The target was a bacterial tautomerase family protein.

Target sequence: MPSTVIEVRRSYETAEEIAIIDAVHEALVVAFRIPEKDKHIRLIVHEPHRFATPPDLSHADRATMVTIDCFAGRSADAKRRLYAEIVRRLEVHGIPADHVTIVVRDLELGFEVEV

Starting minibinder sequence: DDDDDDDYYYLIYLFELKANGITYRFYLFDDDDDDDDDDYFFVEDDNGIVWVYNEDSFLKFIEYLLSLQ

Predicted structure:
Amino acid sequence: MPSTVIEVRRSYETAEEIAIIDAVHEALVVAFRIPEKDKHIRLIVHEPHRFATPPDLSHADRATMVTIDCFAGRSADAKRRLYAEIVRRLEVHGIPADHVTIVVRDLELGFEVEV
Amino acid sequence: DDDDDDDYYYLIYLFELKANGITYRFYLFDDDDDDDDDDYFFVEDDNGIVWVYNEDSFLKFIEYLLSLQ
Repeated sequence: MPSTVIEVRRSYETAEEIAIIDAVHEALVVAFRIPEKDKHIRLIVHEPHRFATPPDLSHADRATMVTIDCFAGRSADAKRRLYAEIVRRLEVHGIPADHVTIVVRDLELGFEVEV
Repeated sequence: DDDDDDDYYYLIYLFELKANGITYRFYLFDDDDDDDDDDYFFVEDDNGIVWVYNEDSFLKFIEYLLSLQ
């Protein structure tokens, strides 16, 4: 159901990249109560010159953007839990909280097609 | 009791501001690692974008939004 892209400015060890994907997935499972098997996540590694960051990050190579497309209808509480879960779980992998940007896009395509 | 299994983190709502037709909601991120280090702050706009700031950046962002009033 949710479709997620995680964008980073460096590669990590393979096992840690898998763990980063799993960390974001578990945040979605916990906050949005999706089935554990409903895993649709891509990790994209950018060269640093292709991923601009605020200039004052202490660990700019660990800047991380998480973009989530999901159907509308999640409560504000669920979204807030999602934000907190993502940040906490990424901190385990050395990604400081203030290096994370999250975008949640609610998809309401059915009614927006009306002419 | 409430739900002891949910003592992970806690986004504490602070307030909201409107600037240029966009509503920004502000939260304190209560990290229960028991550190007395600087807190982090979450800012969510009504377009679904969430930024996480340290305290200094958070205060500067608020001052910027207030300057638009």

All structures were computed and each mutation's effect was judged from the predicted interface, so nothing here was measured.

The first mutant, S57R, left computed binding essentially unchanged. In the binder's second helix, S57 had only grazed target D56, whereas the longer, positively charged arginine formed a salt bridge with it and rested against target P54. These added contacts brought no clear advantage, and the starting design remained the running best.

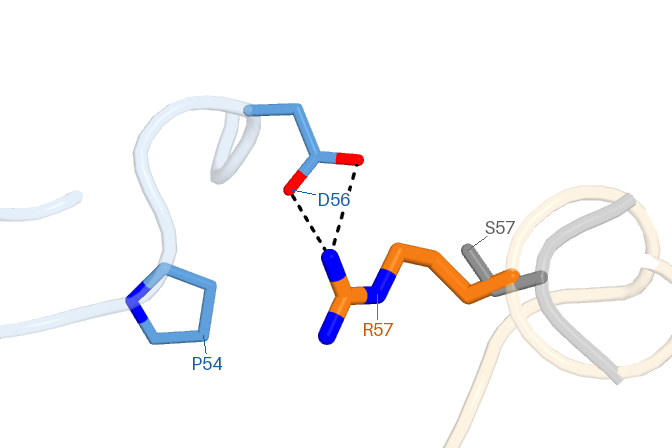
S57R with target P54 and D56, showing the old side chain in gray, the new one in orange and target residues in blue. Here and below, any dashes link polar atoms that lie close in one sampled model; a bond that most other predictions lack is treated as absent in the text.

Y53F also came out level in the prediction and was set aside. This position in the binder's fourth strand made only marginal contact with target D98 with either ring, suggesting that the tyrosine hydroxyl contributed little. Binder L11 lost its contact with target A84 at no apparent cost.

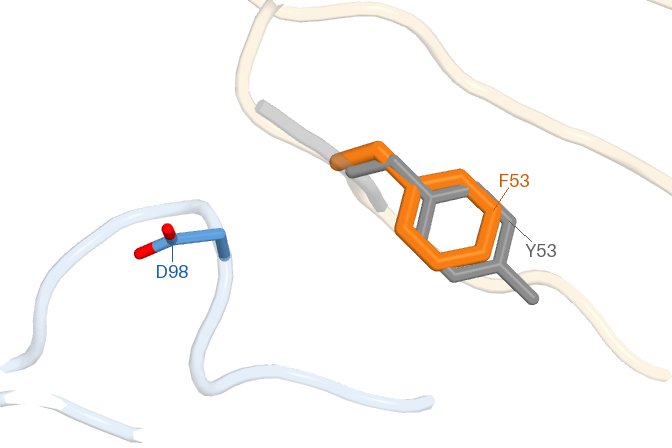
Y53F beside target D98.

Y27F improved the modelled interface and became the running best. Both rings lay against target R80 from the binder's second strand, but removing the hydroxyl altered the surrounding contacts. Binder E44 gained a salt bridge with target R80, and binder Y10 settled against target R88. These gains may have outweighed the newly close approach of two positive charges, binder R25 and target R80.

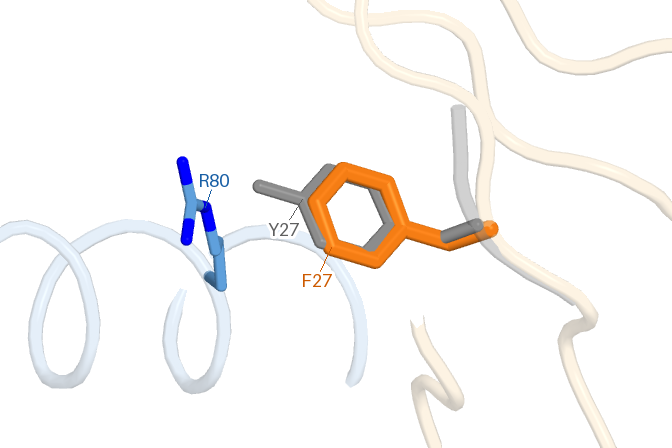
Y27F beside target R80.

With V50L, computed binding went down, so valine was retained. In the binder's fourth strand, either residue sat against target Y83 and I102 and shared a backbone hydrogen bond with the latter. Elsewhere, however, binder Y10 and L11 lost their contacts with target R88 and A84, respectively. The larger leucine may have shifted the binder enough to loosen its fit along the target helix.

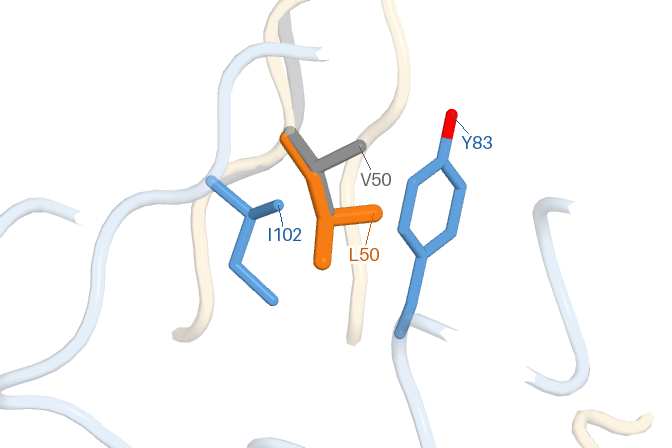
V50L with target Y83 and I102.

Y9N gave a better predicted binder and was carried forward. The tyrosine, in a binder loop, had leaned on target R81, while asparagine made no consistent target contact. At the same time, binder F29 gained a contact with target R88. The benefit was therefore probably indirect, with removal of a bulky ring allowing another part of the binder to sit closer.

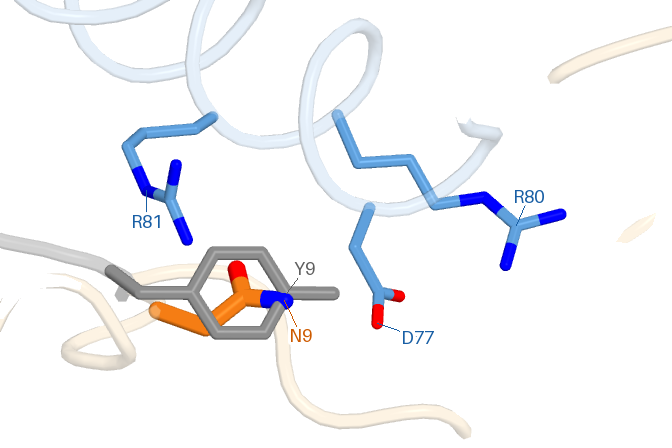
Y9N with target D77, R80 and R81.

S57R, made on the Y27F+Y9N background, was neither superior nor inferior by the score. Arginine again replaced a glancing contact with a salt bridge to target D56 and reached target P54. The cost of desolvating the charges and ordering a flexible side chain may have offset the attraction. Serine was kept.

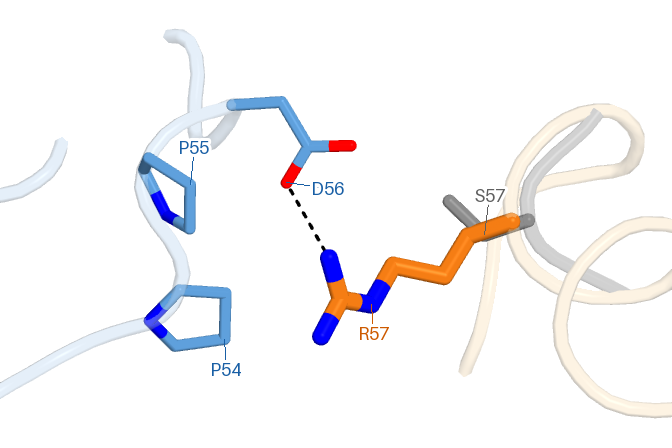
S57R with target P54, P55 and D56.

I49R made no appreciable difference to computed binding and was not adopted. From the binder's fourth strand, arginine contacted target V103 just as isoleucine had. The hydrocarbon portion of its side chain could plausibly stand in for a hydrophobic residue here.

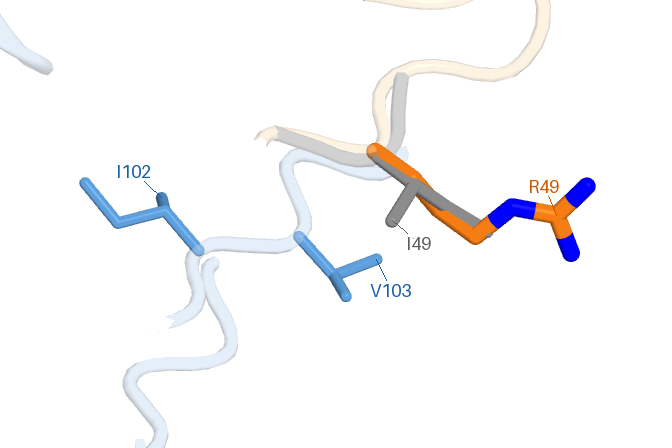
I49R with target I102 and V103.

V52Y came out far behind in the prediction and was discarded. Valine, in the binder's fourth strand, had fitted against the target loop residues A97 and D98. The mutant could not be placed reliably on the target, so its contacts were unknown. A likely explanation was that a site suited to a small, branched side chain had no room for a tyrosine ring.

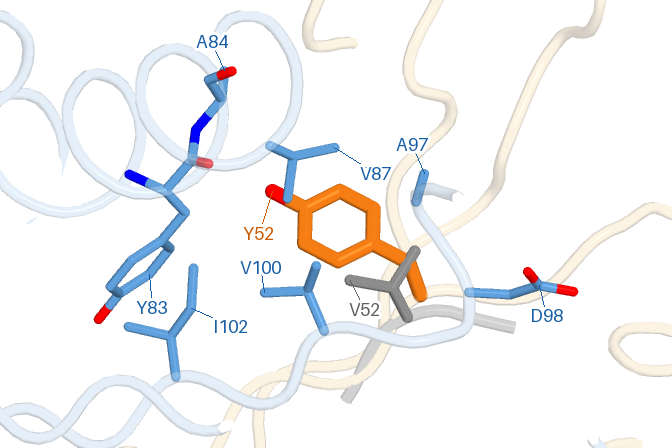
V52Y with target Y83, A84, V87, A97, D98, V100 and I102.

The double mutant F29M+F42M was a poorer predicted binder, and both phenylalanines stayed. In the binder's second strand, F29 had covered target A84, V87 and R88, of which methionine kept only V87. In the third strand, F42 had covered target Y83, A84 and V87, of which methionine kept only Y83. Broad, rigid rings appeared to suit this helix face better than flexible chains, although the loss could not be divided between the two mutations.

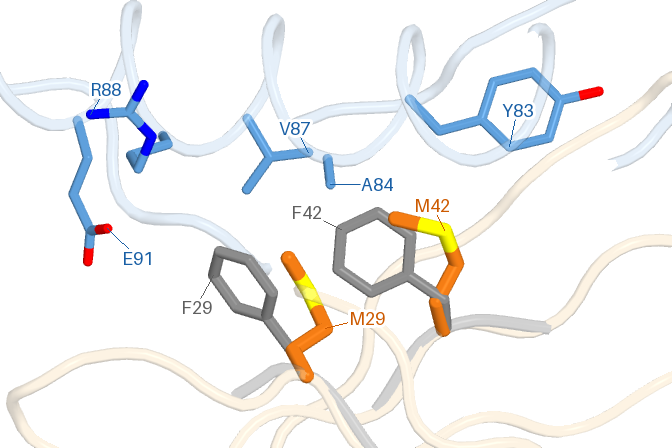
F29M+F42M with target Y83, A84, V87, R88 and E91.

F27Q+Y40K sent computed binding sharply down and was rejected. Binder F27 had lain against target R80, and binder Y40, in the third strand, against target A97 and D98. No dependable binding arrangement emerged for the mutant. Exchanging two aromatic rings for flexible, polar side chains presumably removed useful packing surface, but either mutation or both could have been responsible.

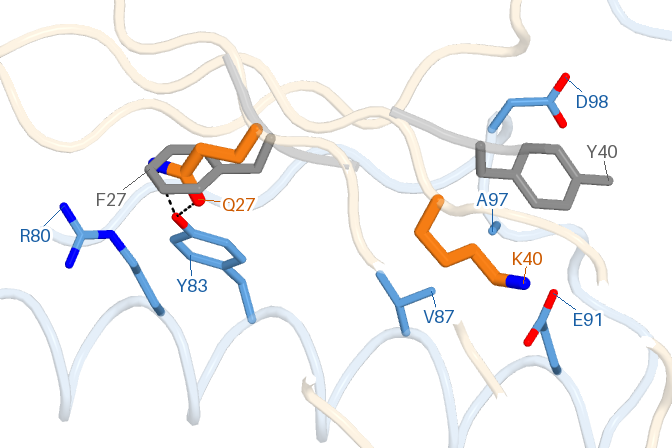
F27Q+Y40K with target R80, Y83, V87, E91, A97 and D98.

W51R+N54K came out ahead in the prediction, and both mutations joined Y27F and Y9N in the running best. In the binder's fourth strand, W51 had only brushed target T101, and arginine found no stable partner. In the following loop, the hydrogen bond from binder N54 to target D98 gave way to packing by lysine, while binder I49 lost contact with target V103. A positive charge near the target aspartate may have helped, but no salt bridge appeared. The contacts did not clearly explain the gain or assign it to either mutation.

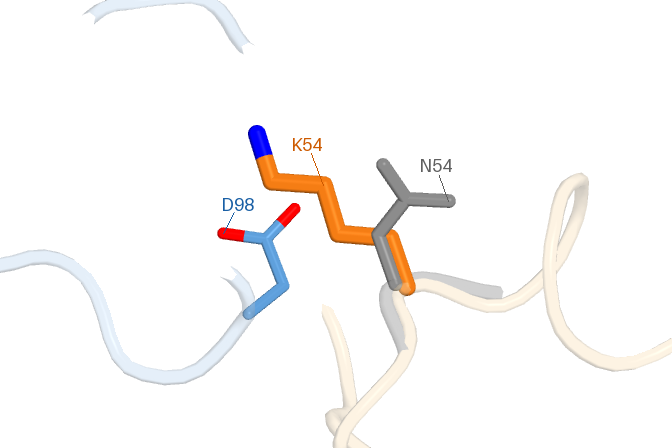
The N54K mutation beside target D98.

With E44M, the modelled interface deteriorated, and glutamate was retained. From the binder's third strand, E44 had formed a salt bridge with target R80 and both touched and hydrogen-bonded to target Y83. Methionine lay against both residues but supplied neither polar interaction. Binder R25 was no longer close to target R80, yet relief of that repulsion evidently did not compensate. The position seemed to need charge and hydrogen bonding as well as bulk.

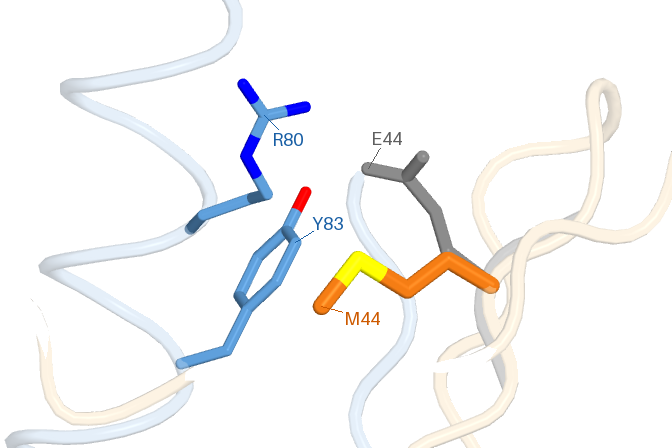
E44M with target R80 and Y83.

N47E+S57R was on a par with the running best by the score and was not carried forward. Binder loop position 47 barely reached target V104 with either side chain. Binder S57 by now formed a hydrogen bond with target D56, which arginine exchanged for slight contact with target P54 and D56. That hydrogen bond thus appeared dispensable in this combination.

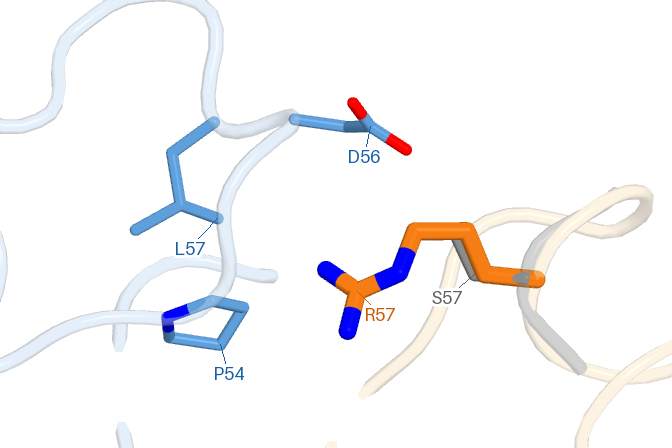
The S57R mutation with target P54, D56 and L57.

D3P left computed binding about where it had been, and aspartate stayed. In the binder's first helix, D3 had formed a salt bridge with target R33, which proline only skimmed. Binder D7 gained a salt bridge with target R81, while binder F29 lost contact with target A84. One charge pair may simply have substituted for the other.

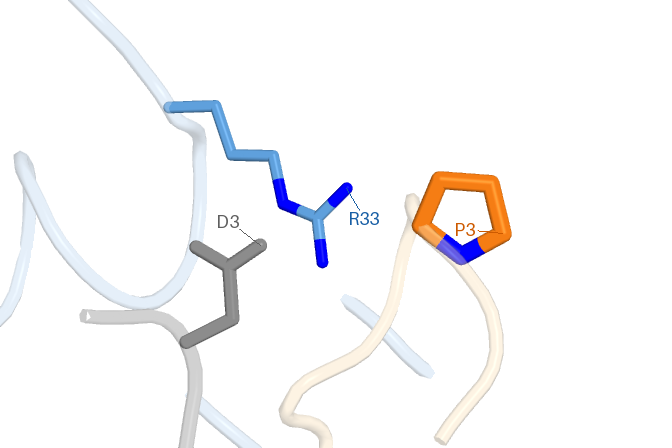
D3P beside target R33, with the previous binder superimposed on the new pose.

D39M+S57R was an equivalent predicted binder and was set aside. Binder loop position 39 had no persistent target contact before or after, so methionine added no packing at the interface. Binder R57 rested against target D56 in place of the serine hydrogen bond, and binder F29 again lost target A84, with little net effect.

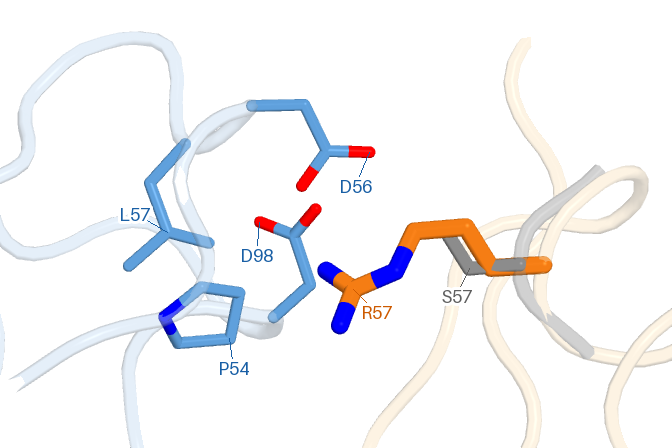
The S57R mutation with target P54, D56, L57 and D98.

S57R alone, on the same running best, again drew level in the prediction and was not kept. Arginine traded the serine hydrogen bond for a salt bridge with target D56 and contact with target P54. Its neutral effect across backgrounds suggested that this target loop offered little reward for such a charge pair.

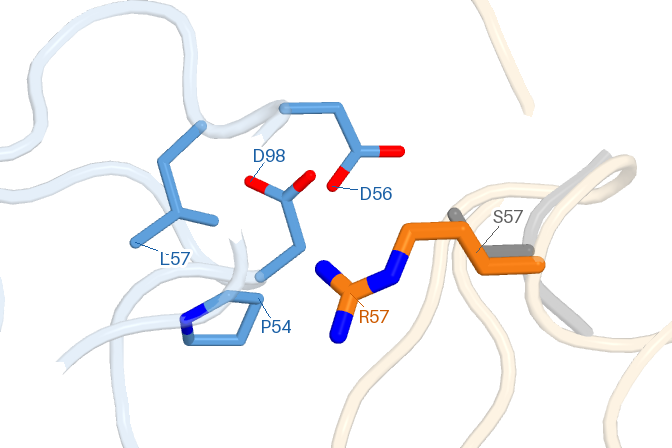
S57R with target P54, D56, L57 and D98.

F27Q+N47V was inferior by the score and was dropped. Glutamine scarcely reached target R80, where the ring had packed, and valine lost the faint contact between binder N47 and target V104. Binder R25 and E44 now lay against target R80, and the hydrogen bond from E44 to target Y83 disappeared. Loss of the ring was the more plausible cause, though it was not isolated. The larger fall with F27Q+Y40K hinted that binder Y40 also mattered, but the backgrounds differed.

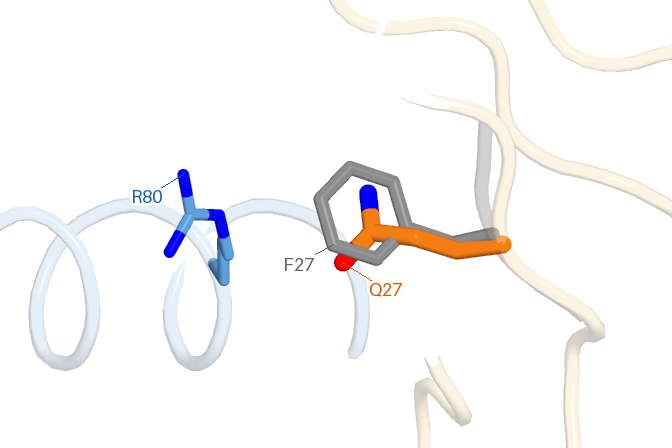
The F27Q mutation beside target R80.

The best design overall was Y9N+Y27F+W51R+N54K. It was a far better predicted binder than the starting design, and its interface was modelled with confidence.

Final sequence: DDDDDDDYNYLIYLFELKANGITYRFFLFDDDDDDDDDDYFFVEDDNGIVRVYKEDSFLKFIEYLLSLQ

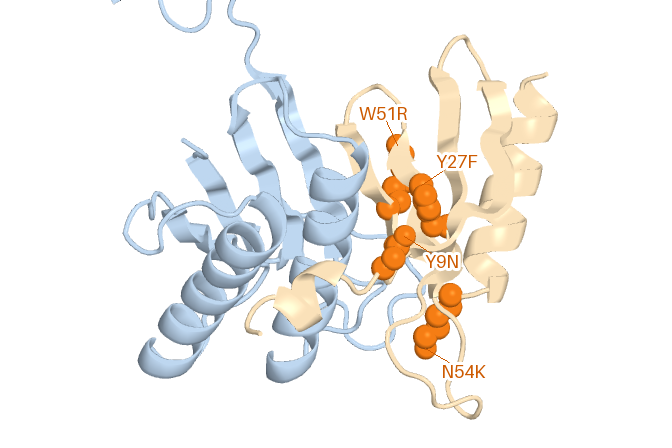
The whole final complex, with the target in pale blue, the binder in pale orange and side chains that differ from the start as orange spheres.

Taken together, the predictions favored a binder whose strands covered the target helix from R80 to R88 and paired with the target strand, through backbone hydrogen bonds from binder G48 and V50 to target V104 and I102. At binder position 27, against target R80, they preferred phenylalanine to tyrosine. They also preferred the binder pair F29 and F42 to methionines over target Y83, A84, V87 and R88, and glutamate at binder position 44 to engage target R80 and Y83. Compact valines suited binder positions 50 and 52, and binder Y40 accompanied V52 against target A97 and D98, although its own contribution was never isolated. Asparagine at binder position 9 and the combination of R51 and K54 were favored for less evident reasons.

The changes to avoid, according to the predictions, were larger side chains at binder positions 50 and 52, loss of the carboxylate at 44, and replacement of the interface rings by flexible side chains, the last seen only in double mutants. The substitutions tried at binder positions 3, 39, 49, 53 and 57 were tolerated but brought no predicted gain, even when they created a salt bridge.